# Fitting a nanobody to a nucleotidyltransferase domain

How does a binder grip a surface where hydrophobic side chains lie among glutamates and lysines? It has to cover the greasy patches without leaving polar groups cut off from water and unpaired. That is the problem at this site, formed by helices, strands and loops of a nucleotidyltransferase domain-containing protein from the TACK group. All structures and changes in binding described here are predictions, not measurements.

Target: MLREPLRQILSKENVRDLTEELTQLLENIAKTYKPLKIVITGSLAEDKFVRGLSDIDVLVVVKEMRENMERFLMHSIKDVDVEITIVSEKELEEAIKRGNEFYIQAIEKGIVVYTS

Starting nanobody: QVQLQESGGGLVQAGGSLRLSCAASGTTPLIYEMGWYRQAPGKERELVAGIQGPTFTNYADSVKSRFTISRDNAKNTVYLQMNSLKPEDTAVYYCAAEDILKTGGNYWGQGTQVTVSS

The two are predicted to dock like this:
């Protein structure tokens, strides 16, 4: 279920025009992957997004990785790339224990916009 | 095995202020959201305020502009500053934390009583 934080993140003038398309993309991801959580991370979540320079970074946490499931997806919405990383809950937990900065930052500074 | 320890509750006169604190210990970087709930006698537990990451906070309409949630830089303690308190704010206040890996599974503190006298 997409949550109120997504609307707040996208209310800013530099990303507001992306709202419909990003929302539809995230709904499609939720339907396809049935994730536990979807996290907006990176500059968009930290209120440091620069149109024309920044990507939108998305972390998709799933219960299990299936054998043919892609781990990285790239989409474009207007002039903005959307980079999607798919990780299982076990992989996420193990990566954080090893000190993986990408995942640690995603949880500490990211905004959860979907929960199952 | 996250443990939440609340402090700062008590008795205060209407119009007064209190500051609640919640320290988290145990496991660590899997907590993505912390917040405060309250439960008055005969009512359901309700969200008061929540905080995610450095930029997102949300509030119940009934406390908006009077209460402020914040977090220290170490991100292991959250605060609820409660100003302009009303008798209707009387409740047990619970700290809660949500783990990125759990669906619907929150950690809860024991609660702290806030009583606002008229």

Numbering is sequential along each chain, with no antibody scheme. Each round alters the best design so far, and its substitutions carry forward only if the result ranks higher.

## Round 1

What does P29L/K102V do, when CDR1's P29 rests on target I96 and CDR3's K102 hydrogen-bonds through its backbone to target K37?

The design ranks far lower. It cannot be placed reliably on the target, so the contacts offer no explanation, and neither substitution can be singled out.

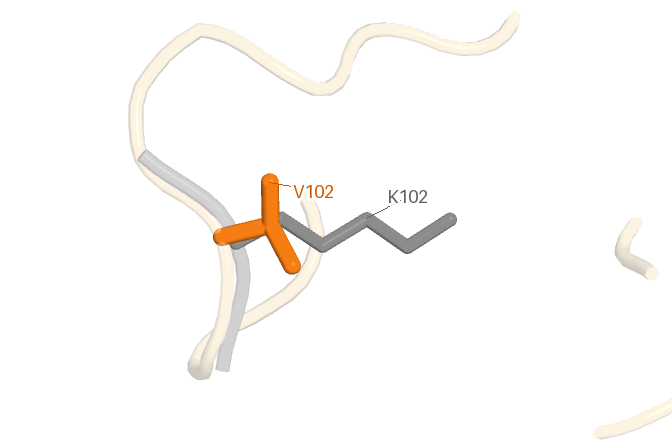
K102V, with the old side chain gray and the new orange; target residues, blue in close-ups, are too distant to draw here. Only one of the repeated predictions is pictured each time, with dashes for its possible hydrogen bonds; the text counts only contacts that most of the models share.

## Round 2

What if P29Q alone replaces the proline against target I96?

This ranks higher, and P29Q is kept. Glutamine also leans on target I96, so the contacts do not explain the gain.

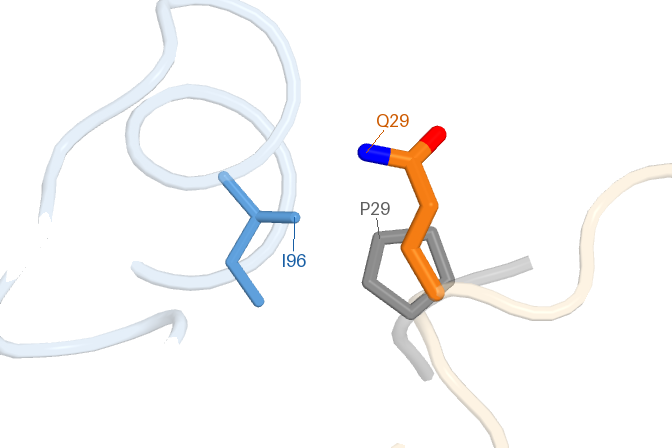
P29Q beside target I96.

## Round 3

CDR3's D99 only grazes target K37. How does D99N fare?

It ranks far lower. N99 is just as peripheral, but binder K102 loses its backbone bond to target K37, and binder P54 leaves target E46. The aspartate may help shape CDR3, or its charge may suit the nearby lysine.

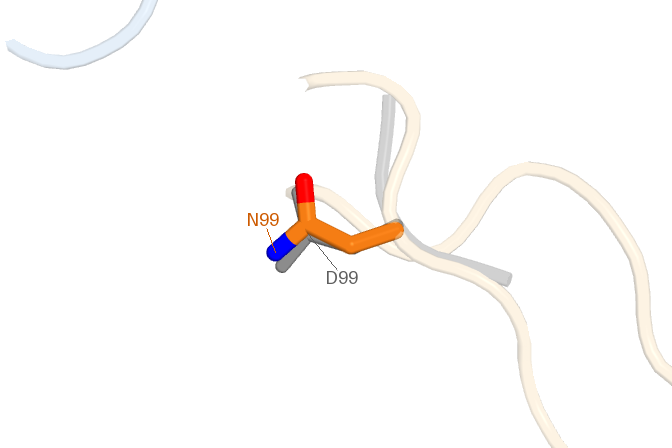
D99N, with no target residue near enough to draw.

## Round 4

In CDR2, P54 lies against target E46 and K109, while T57 brushes target Q8. What comes of P54V/T57R?

The pair ranks higher and joins P29Q. V54 keeps proline's partners, and R57's backbone forms a hydrogen bond with target Q8. That bond may help, though either substitution could account for the gain.

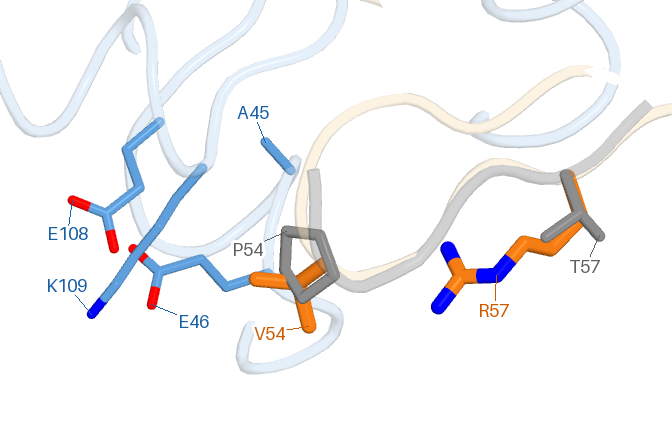
P54V/T57R with target A45, E46, E108 and K109.

## Round 5

CDR1's Y32 hydrogen-bonds to target R3 and covers K37 and V112; CDR2's G53 skims target E108, K109 and G110. What about Y32V/G53P?

The result ranks far lower. V32 meets target I107 and V112, P53 presses on target E108 and K109, and binder E98 gains a salt bridge to target K37. Losing tyrosine's hydrogen bond, stiffening CDR2, or both may outweigh these additions.

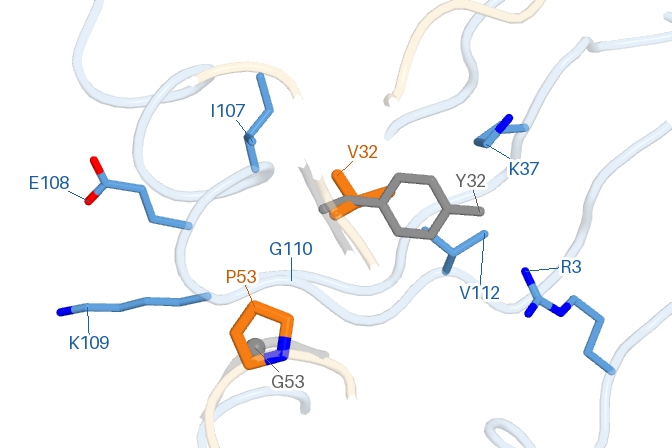
Y32V/G53P with target R3, K37, I107, E108, K109 and V112.

## Round 6

Binder R57 bonds to target Q8 through its backbone. Does R57N make a difference?

Yes, it ranks lower. N57 hardly reaches target Q8, and binder V54 parts from target E46. The side chain may influence where the backbone sits.

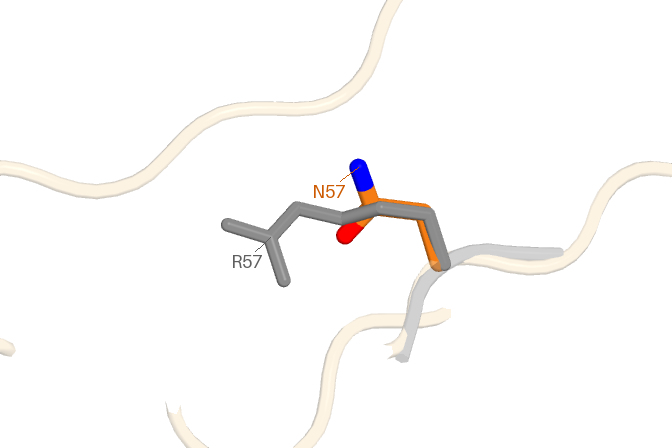
R57N, with no target residue in drawing range.

## Round 7

CDR2's Q52 hydrogen-bonds to the backbone of target V112, and binder K102's backbone bonds to target K37. Where does Q52I/K102G rank?

It ranks far lower, with no dependable model of the complex. Isoleucine's side chain cannot hydrogen-bond and glycine may loosen CDR3; either could be responsible.

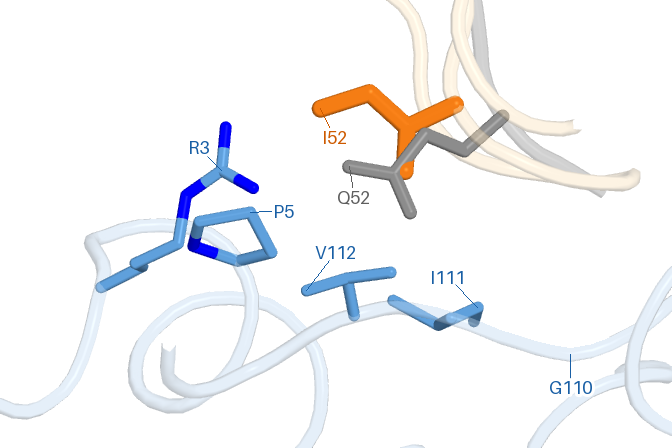
Q52I among target R3, P5, G110, I111 and V112.

## Round 8

What happens with F56V, given that this CDR2 ring sits against target P5, Q8 and I111?

The variant ranks far lower, and its position on the target is uncertain. Valine is hydrophobic too, but probably too short to span this patch.

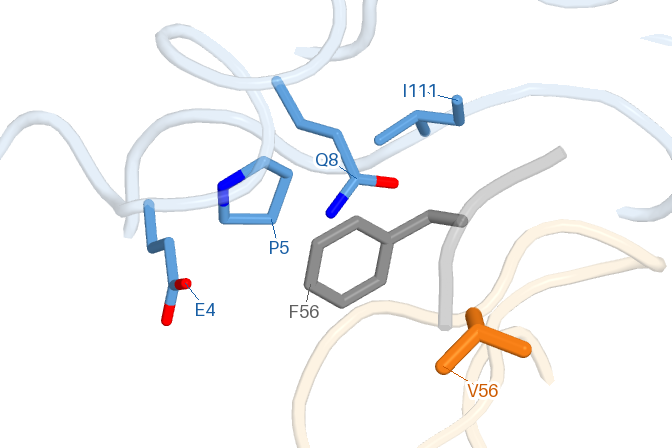
F56V, overlaid on the earlier design's pose, near target E4, P5, Q8 and I111.

## Round 9

How does Q52W do in place of the glutamine that bonds to target V112's backbone?

Tryptophan ranks far lower, and no trustworthy pose emerges. Its bulky ring probably cannot reproduce the amide's bonding geometry.

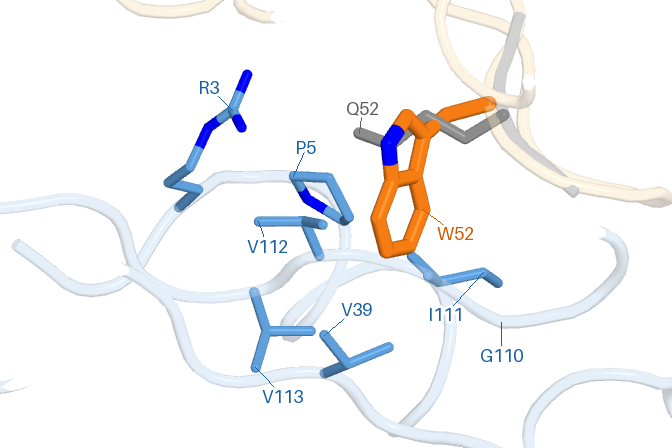
Q52W, laid onto the earlier design's pose, with target R3, P5, V39, I111 and V112.

## Round 10

Binder Y32 bonds to target R3 and rests on K37 and V112. What does Y32L change?

It ranks far lower. Leucine contacts target K37, V39, I107 and V112 but lacks the bond to R3, and binder R57 and I100 lose their backbone bonds. As with valine, hydrophobic contact seems a poor replacement for the ring and its hydroxyl.

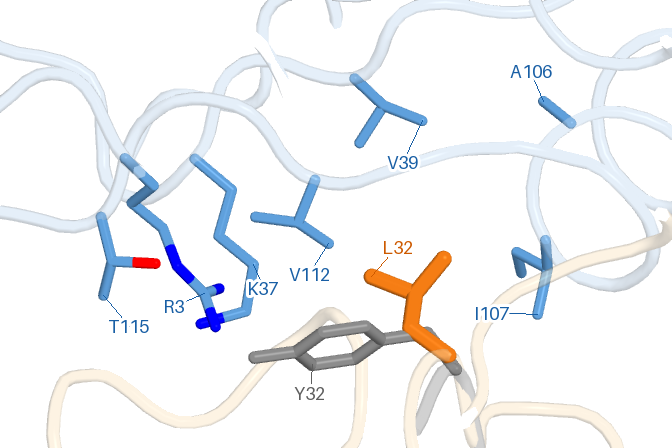
Y32L with target R3, K37, V39, I107 and V112.

## Round 11

How about R57M, a long, uncharged side chain where the binder's backbone bonds to target Q8?

Methionine ranks lower. It only brushes target Q8, and binder I100 slips off target L92. Length alone apparently does not replace arginine.

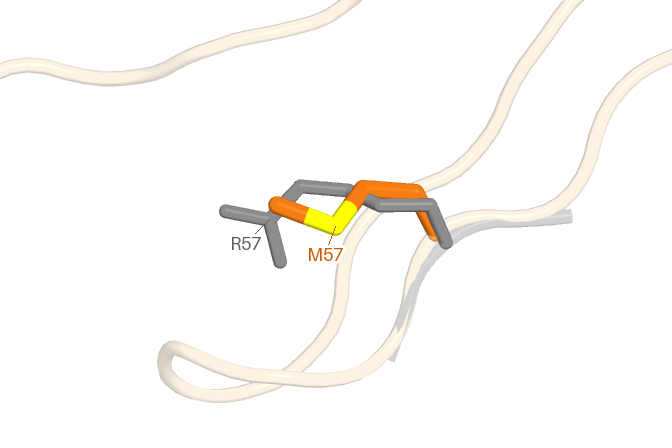
R57M, with no target residue close enough to show.

## Round 12

CDR1's L30 lightly touches target E93, I96 and I107, as binder G53 does target E108 through G110. What follows from L30M/G53V?

The design ranks far lower. M30 settles on target E93 and I96, and V53 on target K109, but binder V54 loses both partners and Q29 leaves target I96. The binder may need glycine's small size or flexibility at 53, though no round isolates it.

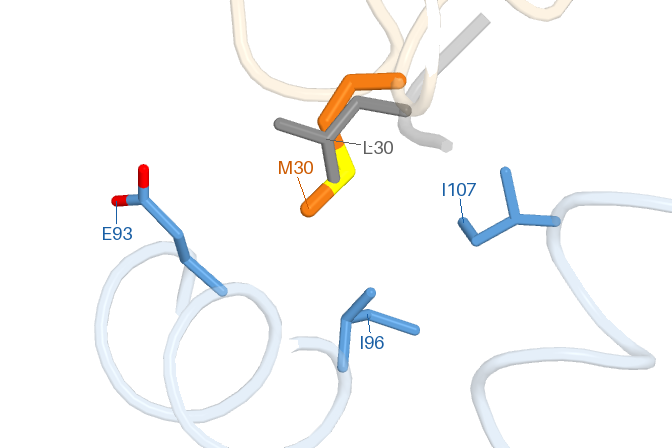
L30M beside target E93, I96 and I107.

## Round 13

CDR1's I31 and CDR3's D99 make only glancing contact with target I107 and K37, respectively. Does I31Y/D99L shift the ranking?

It ranks lower. Both contacts stay faint, and binder L30 gains target I96. Binder K102 loses its backbone bond, as with D99N, which suggests that aspartate supports the loop.

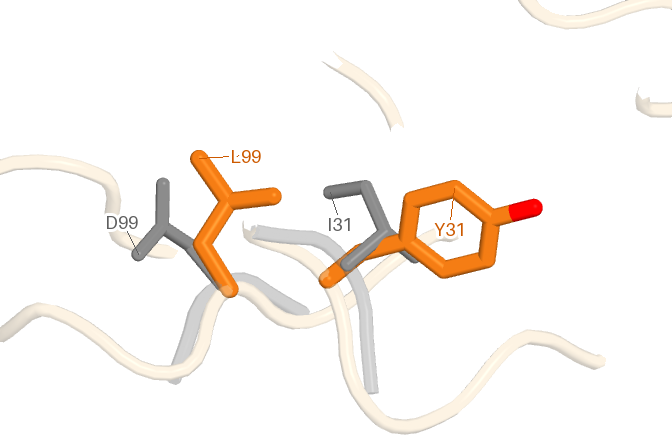
I31Y/D99L, with no target residue near enough to appear.

## Round 14

Binder Q29 rests on target I96, and binder F56 on target P5, Q8 and I111. How does Q29A/F56Y compare?

It ranks about the same and is not kept. Y56 retains the ring's contacts and adds a hydrogen bond to target E4, while A29 scarcely reaches target I96 and CDR3 loses contact with target L92 and E93. Gains and losses may cancel.

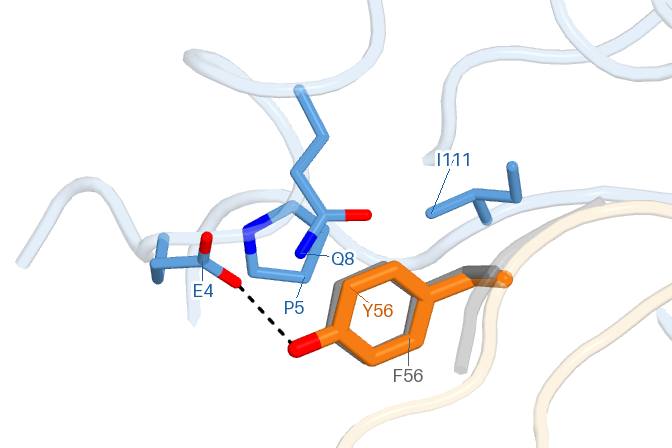
F56Y with target E4, P5, Q8 and I111.

## Round 15

What does L30F/I31M bring, where binder L30 grazes target E93, I96 and I107, and binder I31 grazes that same I107?

The ranking is essentially unchanged, so neither is kept. F30 lies against target E93, I96 and K97, while M31 stays marginal. Covering this largely charged patch may be worth little.

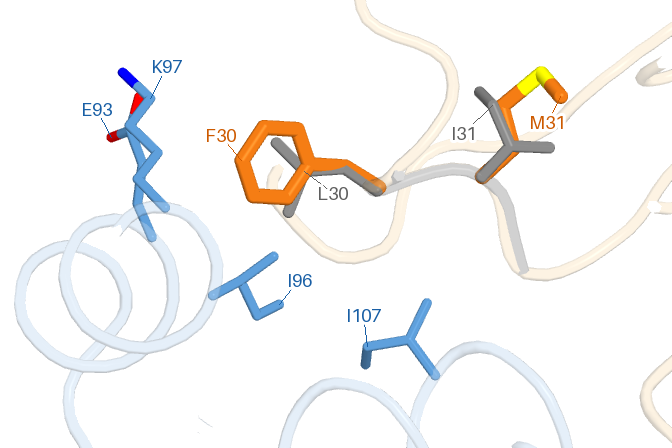
L30F/I31M near target E93, I96, K97 and I107.

## Round 16

Q52N keeps the amide that bonds to target V112's backbone, on a side chain one carbon shorter. What is the effect?

The design ranks far lower. N52 preserves the bond and adds contact with target I111, but binder V54, T55 and R57 lose interactions with target E46, D47 and Q8, respectively. The shorter reach may pull CDR2 out of position.

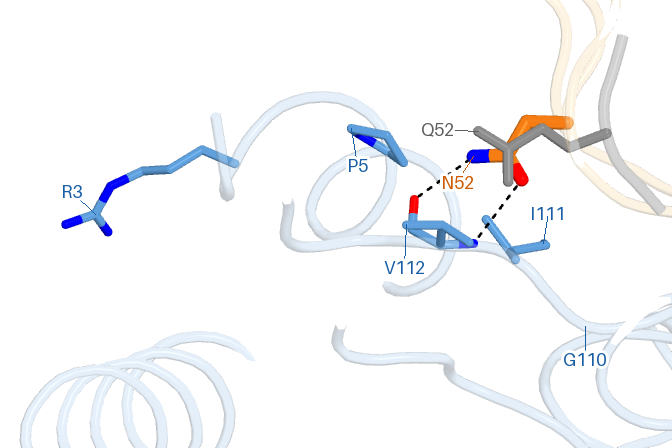
Q52N among target R3, P5, G110, I111 and V112.

## Round 17

Binder Q52 bonds to target V112; CDR3's I100 nestles against target K37, L92 and I107, with its backbone bonded to that lysine. Where does Q52L/I100Y land?

It ranks far lower, without a credible docked arrangement. Losing glutamine fits the other results at 52, so tyrosine's share is unknown.

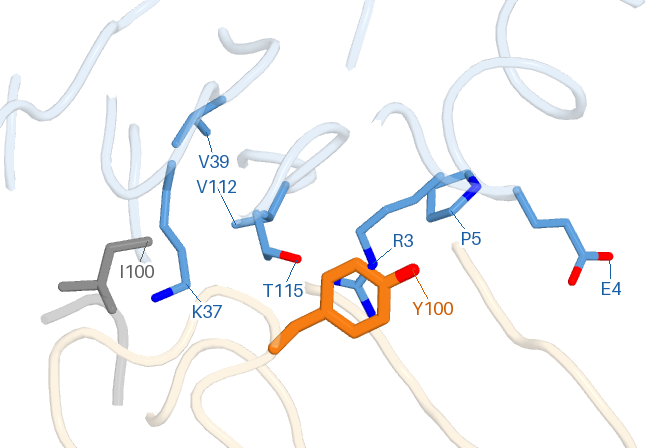
I100Y, placed on the earlier design's pose, with target R3, K37, V39 and V112.

## Round 18

And I31W/R57Y, where binder I31 skims target I107 and R57's backbone bonds to target Q8?

Together they rank far lower. W31 finds no lasting target contact, Y57 loses the bond, and binder F56 leaves target I111. Removing arginine probably contributes, and tryptophan may add to the cost.

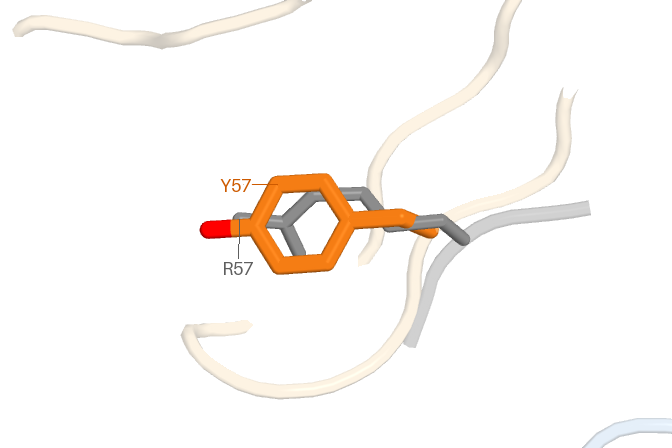
R57Y, with no target residue within drawing distance.

## Round 19

What does F56Q do to a ring position facing target P5, Q8 and I111?

Glutamine ranks lower. It still reaches target P5 and I111 but not Q8, and binder V54, T55 and R57 each lose an interaction. Its length may explain why it costs less than valine.

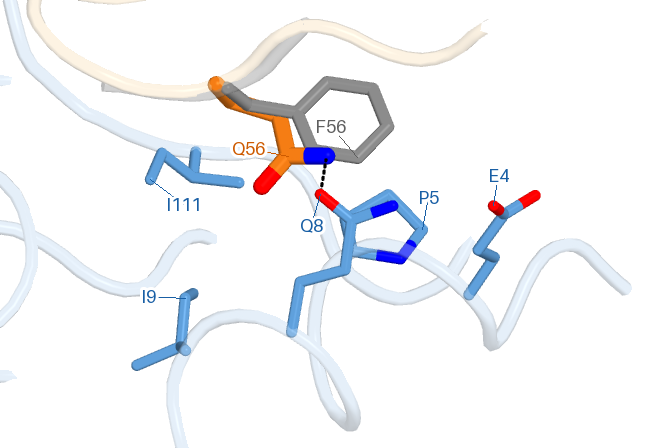
F56Q with target E4, P5, Q8, I9 and I111.

## Which design ranks highest?

The best design carries P29Q/P54V/T57R. It ranks far higher than the start, and its interface is predicted with confidence.

Final nanobody: QVQLQESGGGLVQAGGSLRLSCAASGTTQLIYEMGWYRQAPGKERELVAGIQGVTFRNYADSVKSRFTISRDNAKNTVYLQMNSLKPEDTAVYYCAAEDILKTGGNYWGQGTQVTVSS

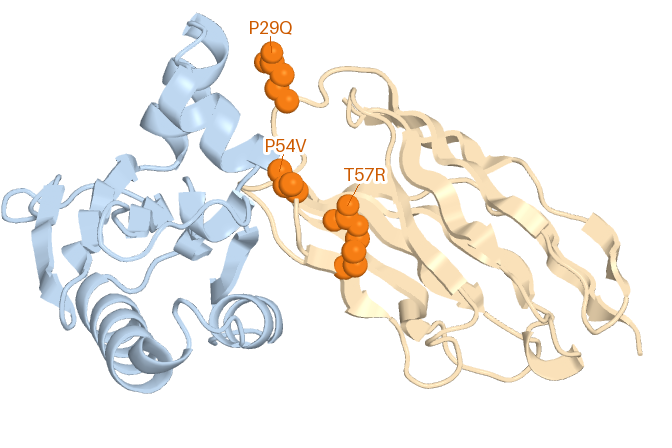
The final complex, with the target pale blue, the binder pale orange and the side chains from P29Q/P54V/T57R as orange spheres.

## What does this target want from a binder?

In CDR2, the predictions favor glutamine at 52, reaching the backbone of target V112, and an aromatic ring at 56 over target P5, Q8 and I111. Arginine at 57 is the only residue tried there whose backbone bonds to target Q8. Valine is accepted at 54, though its own benefit is untested.

In CDR1, they favor glutamine over proline at 29, and tyrosine at 32 to bond with target R3 while covering K37 and V112. In CDR3, I100 and K102 hold target K37 through their backbones, apparently supported by binder D99. Binder E33, T55 and L101 engage target R3, A45 and E89, respectively, but are never varied.

The predictions argue against replacing binder Q52, even with asparagine, giving up the rings at 32 and 56, or neutralizing D99. Less certainly, they disfavor enlarging G53. Extra bulk at 30 and 31 shows no advantage, and added contacts do not make up for disturbing the existing hydrogen bonds.